Biochemist: How does a binder cover a surface where leucines, isoleucines and tyrosines lie among charged side chains, without stranding polar groups away from water? That is the problem at this mostly helical site on an HTH HARE-type domain-containing protein from Mycoplasmatota.

The target is: MDTIISVAKEFLSNRSEATFEEIFKQVQIRLMSKWEKELKGKYKNAEQILIYKRGELYKLLTIDGNFIPLGDNVWTLRSDLV

The starting design, a 94-residue minibinder, is: ESPEERERRIRRRVKKMSPEQLFDLIFYAVNYYDESSEALEKGEKPEESDGVSNELIVDFLEIVLEKARLYFPEEAREAQRLIRELRRLLRENA

Structure prediction before any mutation:
């Protein structure tokens, strides 16, 4: 059962670090069909769903102390988790 | 981690956000308000994001929107109004 955070953690555990855009692309690949079902009819098109979910990813990475920003929108996992 | 330590971490991270990141979060805040208020009208609890409580999300957005006013004052103030109304609605339905 994938969540935004579980996908992001898995992705970073395999790559040491990644840009926000790389993380979001993986999240999108794994979760877009789920989002389309959950948000069916609420957004004008898939692009608006993606913009909303980009903000959600940003919120989650910023709040969660396990994600460490390295600058230039590059993220890694806290070292005691890898 | 205490709530105070978490708030300090969030403020440090928000301080370094770019205008593009802040604008994305304004859009998120407006949509989060729309989704959450719709759920409350139906007598439902708004969906929590990956185990993050709605109260924490509102606290985070208040911090973000205060900084966003420096770059997008009209948009951020409107989103602030919505998020403050959402906080009120959440407390009434708690």
């Amino acid at each position: 059962m994938d969540t935004i955070i579980s996908v992001a953690k898995e992705f970073l555990s395999n790559r040491s670090e990644a840009t926000f855009e790389e993380i979001f692309k993986q999240v999108q690949i794994r979760l877009m069909s789920k989002w389309e079902k959950e948000l069916k009819g609420k957004y004008k098109n898939a692009e608006q769903i993606l913009i909303y979910k980009r903000g959600e990813l940003y919120k989650l990475l910023t709040i969660d102390g396990n994600f460490i920003p390295l600058g230039d929108n590059v993220w890694t996992l806290r070292s005691d988790l890898v | 981690e205490s709530p105070e330590e978490r708030e300090r971490r969030i403020r440090r991270r928000v301080k370094k956000m770019s205008p593009e990141q802040l604008f994305d979060l304004i859009f998120y805040a407006v949509n989060y308000y729309d989704e959450s208020s719709e759920a409350l009208e139906k007598g439902e609890k708004p969906e929590e994001s990956d185990g993050v409580s709605n109260e924490l999300i509102v606290d985070f957005l208040e911090i973000v929107l205060e900084k966003a006013r420096l770059y997008f004052p009209e948009e951020a103030r409107e989103a602030q109004r919505l998020i403050r109304e959402l906080r009120r609605l959440l407390r009434e339905n708690a």

Structural biologist: The structures and outcomes here are all computed, not measured. We compare each mutant with the parent, meaning the best design so far.

Biochemist: Take I10→V in the binder's first helix. The isoleucine rests against target I63.

Structural biologist: That is predicted to be tolerated. Valine still reaches I63, so the missing methyl group seems to matter little. With no advantage to the edit, the parent keeps I10.

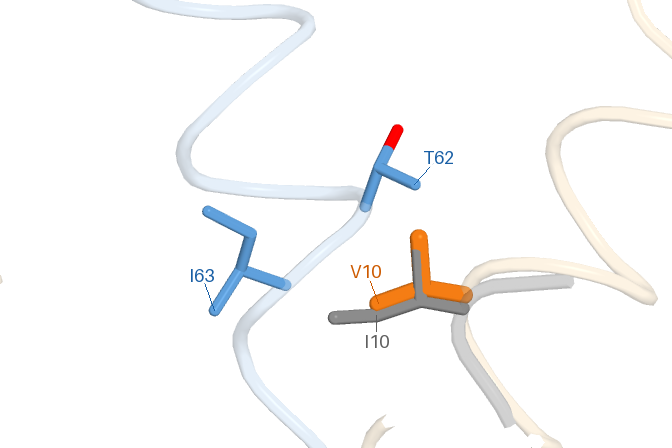
I10→V beside target T62 and I63, with the old side chain gray, the new one orange and target residues blue. Dashes in these pictures mark polar contacts in a single prediction; the discussion ignores those that don't recur across predictions.

Biochemist: In helix 2, binder Q21 lies against target Y58 and hydrogen-bonds to Y58 and N73. What does Q21→L do?

Structural biologist: The predicted effect is neutral, so Q21 stays. Leucine keeps the Y58 packing but gives up the hydrogen bonds, and binder D24 loses its salt bridge to target R54. Nonpolar contact with the ring may compensate.

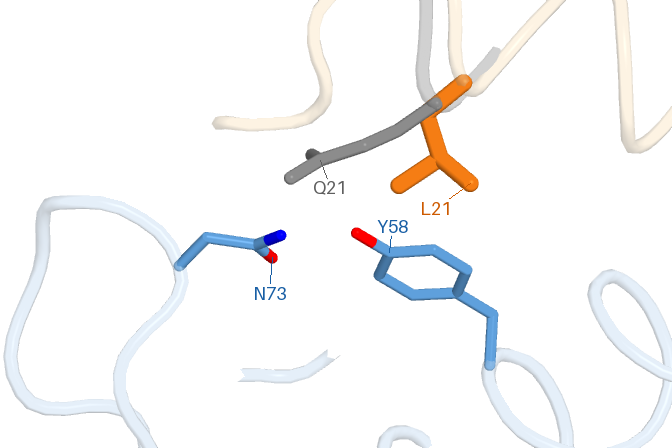
Q21→L with target Y58 and N73.

Biochemist: Binder Y28, on the same helix, contacts target Y52, G55, E56 and K59, and hydrogen-bonds to that lysine. What about Y28→S?

Structural biologist: It brings a large predicted loss, and Y28 is retained. Serine touches G55 and hydrogen-bonds to E56 and K59, but most of the packing disappears, and binder Q21, D24 and L25 lose contacts too. Binder V52 gains contact with target L60. Since glycine has no side chain, G55 probably leaves a shallow hollow that a ring can cover and serine cannot.

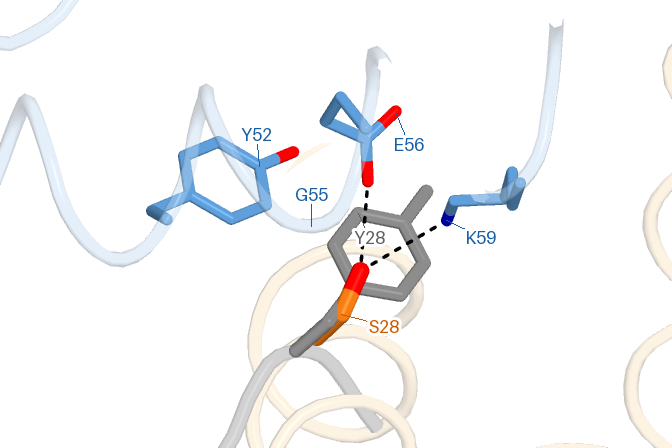
Y28→S with target Y52, G55, E56 and K59.

Biochemist: One turn back, binder L25 sits against target G55 and Y58. How does L25→Y fare?

Structural biologist: It scores far below the parent, which keeps leucine. Tyrosine contacts target G55, Y58 and K59 and hydrogen-bonds to the backbone of G55 and K59. However, binder M17, Q21 and D24 lose their links to target T62, N73 and R54, respectively. The ring is probably too bulky here and displaces its neighbours.

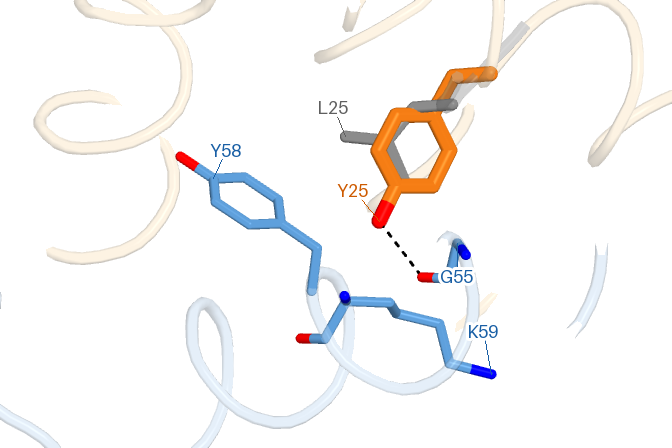
L25→Y with target G55, Y58 and K59.

Biochemist: D50, in a binder loop, hydrogen-bonds to target T3 and the backbone of I4 and I5. It also touches target I5 and L60, near the like charge of E56. What follows from D50→A?

Structural biologist: The predicted effect is negative, so aspartate stays. Alanine retains only the I5 packing, while binder V52 picks up target I63. Losing the hydrogen bonds at the start of a target helix, where backbone amides need partners, likely outweighs any relief from repulsion.

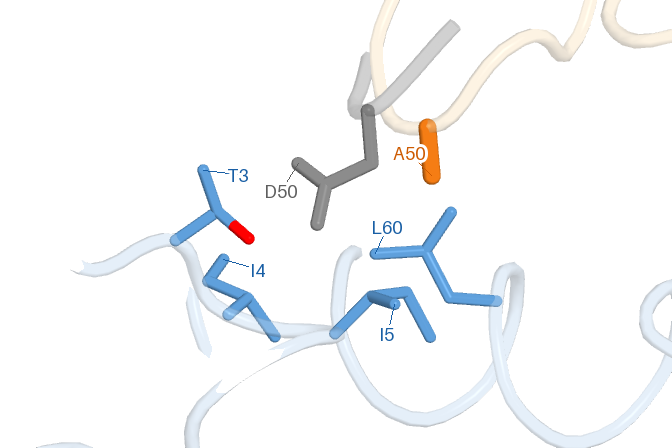
D50→A with target T3, I4, I5 and L60.

Biochemist: And M17→H? That methionine, in the loop after the binder's first helix, leans on target T62.

Structural biologist: It is predicted to be damaging and is left behind. Histidine replaces the packing with a hydrogen bond to T62. Flexible methionine may fit around the threonine better than a rigid, polar ring does.

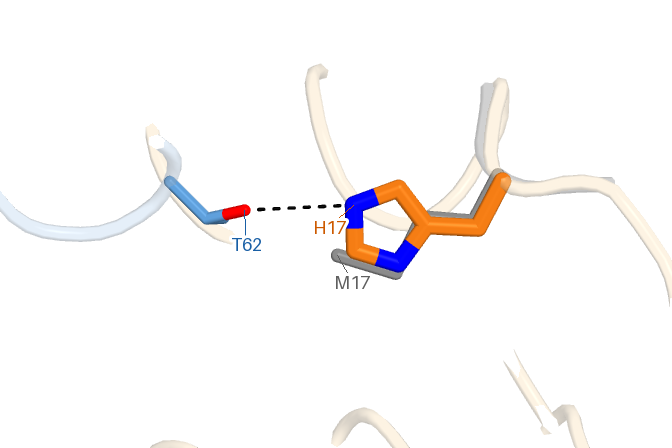
M17→H with target T62.

Biochemist: Binder E35, in helix 2, forms a salt bridge with target K42. What happens with E35→L?

Structural biologist: That is predicted to be advantageous, and this mutant becomes the parent. Leucine nestles against target L39, K42 and Y52, while binder E38 takes over the salt bridge. Binder D50 loses its bond to target T3, and the binder's own K42 comes near the target's K42. Still, covering a nonpolar patch while the lysine keeps an acidic partner seems to be the better arrangement.

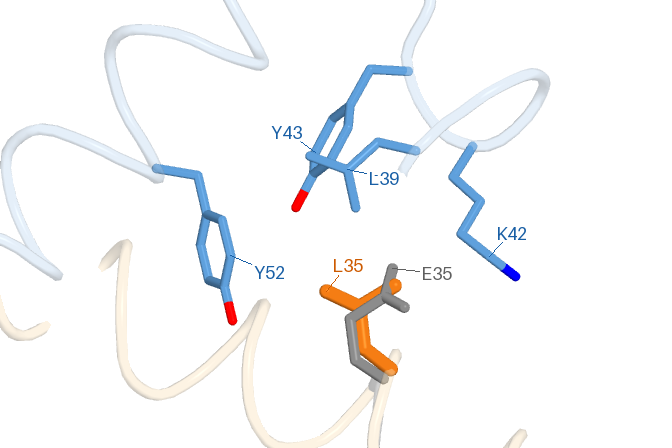
E35→L with target L39, K42, Y43 and Y52.

Biochemist: In helix 3, binder L56 touches target I63. How does L56→Y compare?

Structural biologist: It scores below the parent, so L56 remains. Tyrosine also touches I63. Binder D50 regains its bond to target T3, and binder E47 approaches the like charge of target E56. That repulsion or the added bulk could matter, but the contacts offer no clear explanation.

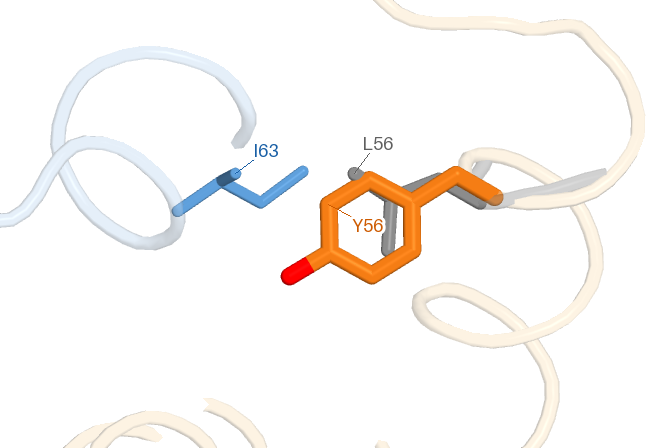
L56→Y with target I63.

Biochemist: Binder F27 lies against target I51 and Y52. What is the effect of F27→P, within helix 2?

Structural biologist: It is predicted to be neutral, and F27 stays. Proline holds on to I51 alone. Since it also tends to disrupt helices, the contacts don't explain why there is no cost.

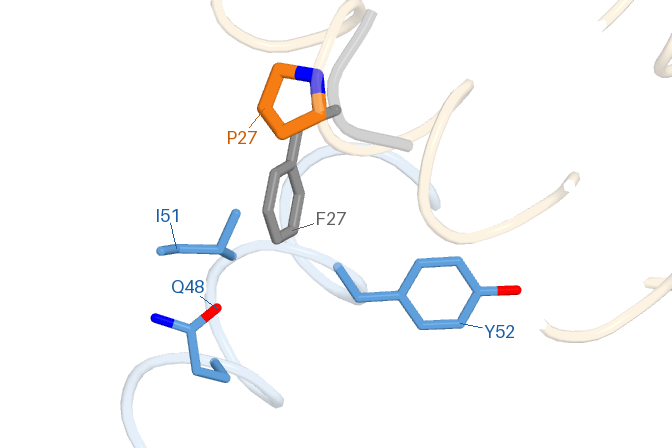
F27→P with target Q48, I51 and Y52.

Biochemist: A turn along, binder N31 hydrogen-bonds to target Y43 and packs against Y43 and Y52. What about N31→G?

Structural biologist: There is a predicted gain, so G31 joins L35 in the parent. Glycine only grazes those tyrosines and usually makes a helix less stable, so the contacts alone don't account for this. Perhaps removing the amide eases crowding or avoids burying a polar group.

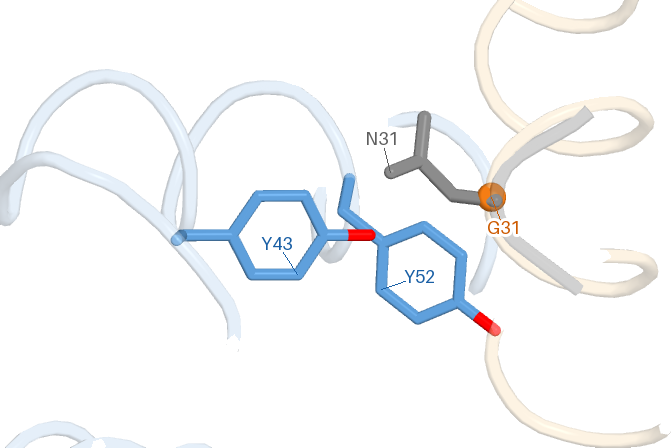
N31→G with target Y43 and Y52.

Biochemist: Binder N93, in helix 4, has no consistent contact with the target. Does N93→H register?

Structural biologist: It scores about level with the parent and isn't adopted. Histidine finds no lasting partner either, as expected away from the interface.

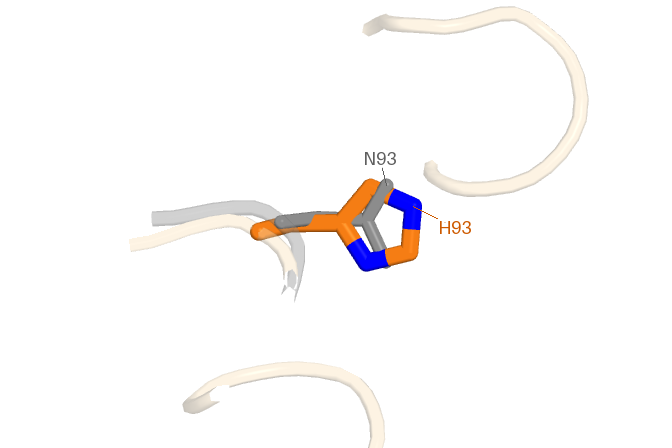
N93→H, with no target residue close enough to be drawn.

Biochemist: The binder's loop residue V52 just brushes target L60 and I63. What does V52→I give?

Structural biologist: No clear predicted change, so valine stays. Isoleucine does settle against both residues, but the extra contact apparently adds little.

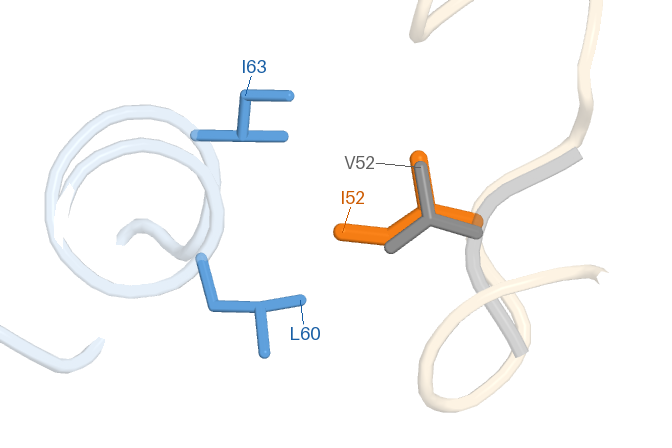
V52→I with target L60 and I63.

Biochemist: Binder E38, in helix 2, now holds the salt bridge to target K42. How does E38→R turn out?

Structural biologist: The charge reversal is predicted to be tolerated, though it isn't carried forward. Arginine loses the bridge and hardly meets K42. The ion pair may be worth little if water can readily reach it.

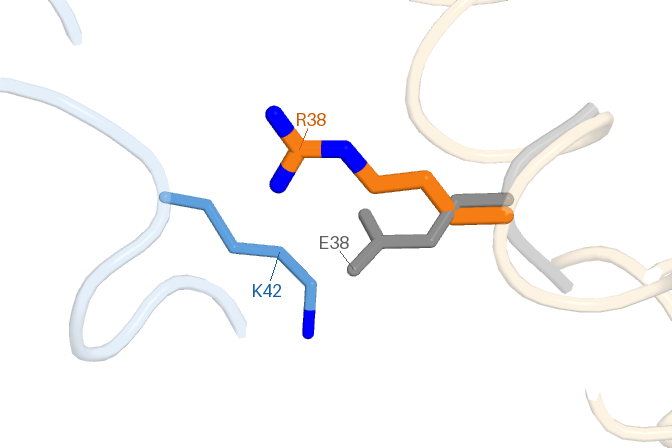
E38→R with target K42.

Biochemist: In this parent, binder D50 hydrogen-bonds to the backbone of target I4 and I5 and touches I5 and L60, still near E56. What about D50→Q?

Structural biologist: The predicted effect is neutral, and D50 remains. Glutamine hydrogen-bonds to target T3 and the I4 backbone, and contacts T3, I4 and L60. Set beside alanine, this suggests that hydrogen bonding matters more here than negative charge.

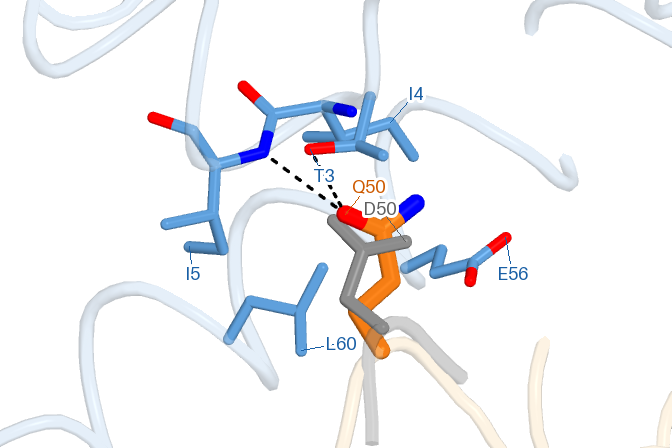
D50→Q with target T3, I4, I5, E56 and L60.

Biochemist: Return to binder F27, against target I51 and Y52. How does F27→Q score?

Structural biologist: About the same as the parent, which keeps F27. Glutamine, like proline, touches only I51, so the ring's contact with Y52 appears dispensable.

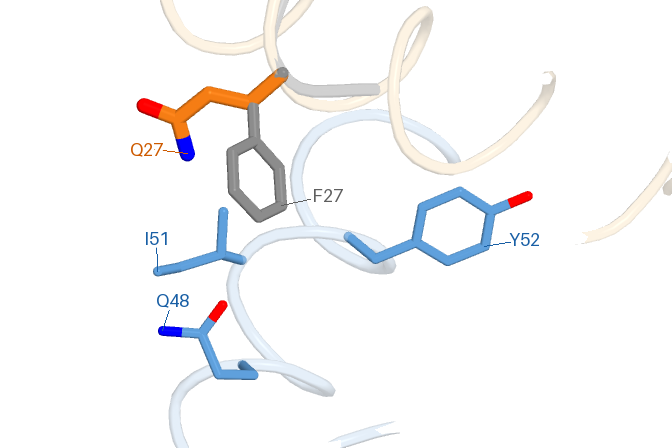
F27→Q with target Q48, I51 and Y52.

Biochemist: Binder I57, in helix 3, lies alongside target K59. What comes of I57→T?

Structural biologist: It is predicted to be beneficial, and T57 enters the parent. Threonine keeps the packing and adds a hydrogen bond to K59. Binder D50 also recovers its bond to target T3, and binder V52 closes on target L60. Threonine plausibly suits both parts of a lysine, offering a methyl for the hydrocarbon stem and a hydroxyl for the charged tip.

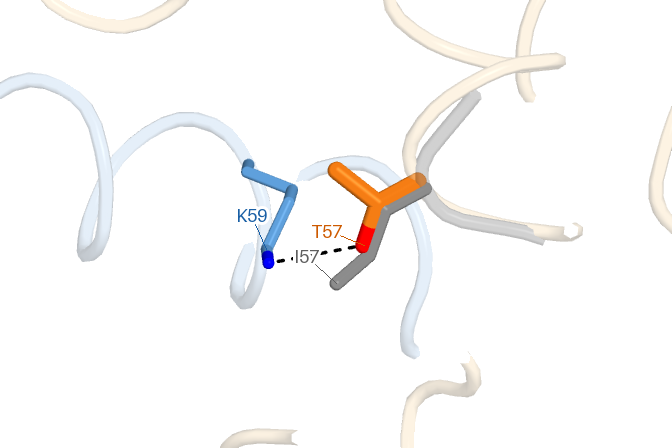
I57→T with target K59.

Biochemist: Binder D50 now hydrogen-bonds to target T3 and the I5 backbone, and touches I5 and L60. What does D50→E do?

Structural biologist: It is predicted to be tolerated, leaving the parent unchanged. Glutamate bonds to target T3 and the backbone of I4 and I5, and contacts T3, I4 and L60. It also sits near target E56, and binder V52 loses its L60 packing, so these differences may cancel.

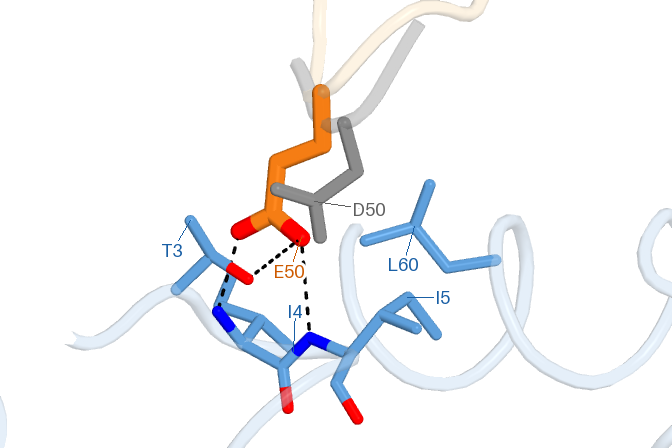
D50→E with target T3, I4, I5 and L60.

Biochemist: From those same aspartate contacts, how does D50→Q fare with T57 in the binder?

Structural biologist: Again there is no clear predicted gain or loss, so D50 stays. This time glutamine only touches and hydrogen-bonds to target T3. Some polar link to this stretch seems sufficient, even without the backbone bonds.

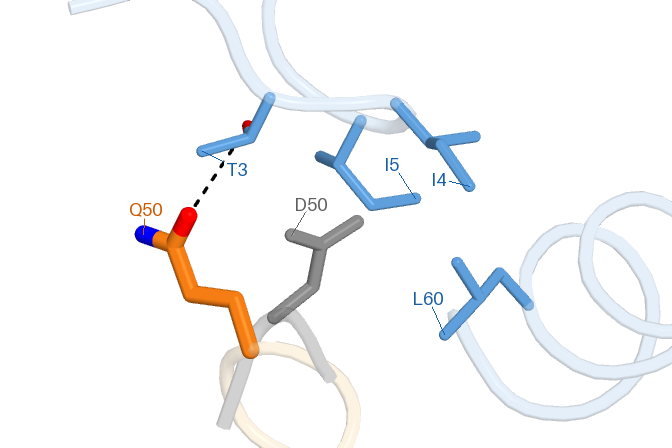
D50→Q with target T3, I4, I5 and L60.

Biochemist: And Q21→L in this parent, where the glutamine rests on target Y58 and hydrogen-bonds to N73?

Structural biologist: It is predicted to be neutral and isn't taken up. Leucine keeps Y58 but loses N73. Binder D24 loses its bridge to target R54, and both D24 and binder L25 slip off Y58. The contacts don't show what offsets those losses.

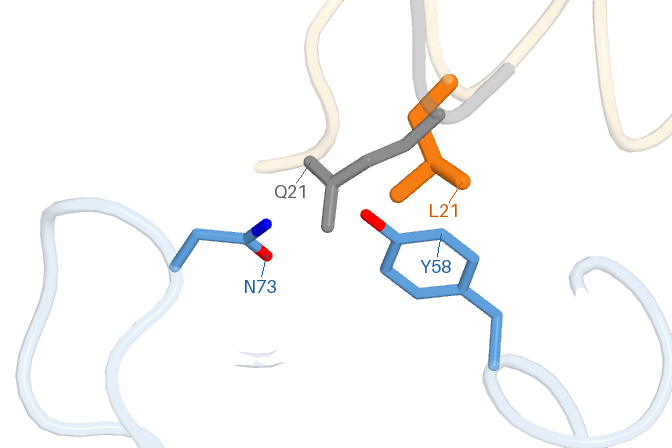
Q21→L with target Y58 and N73.

Biochemist: Which design ranks highest overall?

Structural biologist: The one carrying E35→L, N31→G and I57→T. It scores far above the starting design, and its interface is predicted with confidence.

Its sequence is: ESPEERERRIRRRVKKMSPEQLFDLIFYAVGYYDLSSEALEKGEKPEESDGVSNELTVDFLEIVLEKARLYFPEEAREAQRLIRELRRLLRENA

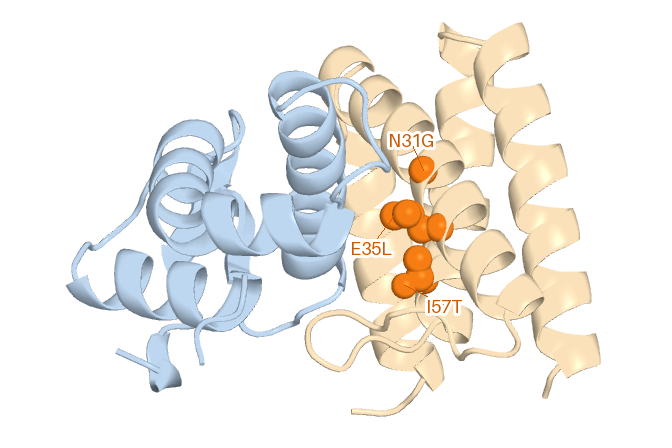
The whole final complex, with the target pale blue, the binder pale orange and the edits N31→G, E35→L and I57→T as orange spheres.

Biochemist: So what does this target want from a binder?

Structural biologist: At the centre, the predictions favor a broad aromatic side chain at binder position 28, spanning target Y52 to K59, and a leucine at 25 against target G55 and Y58. Serine at 28 and tyrosine at 25 bring the largest predicted losses, despite forming new hydrogen bonds.

Around that core, they favor leucine at binder 35 for the patch of target L39, K42 and Y52, glycine over asparagine at 31, and threonine at 57 to partner target K59. Binder position 50 does best with a side chain that can hydrogen-bond near target T3, so aspartate, glutamate and glutamine all serve, while alanine is one to avoid. Over target T62 and I63, the predictions prefer methionine to histidine at binder 17 and leucine to tyrosine at 56.

In the model, binder R9 and R13 also hydrogen-bond to the target backbone in that region, and binder F60 covers target K59, T62 and I63, but no mutant tests their importance. Binder positions 10, 21, 27, 38 and 52 accept the edits tried. Overall, the predictions favor side chains sized to the local surface, and hydrogen bonds that come without sacrificing the central packing.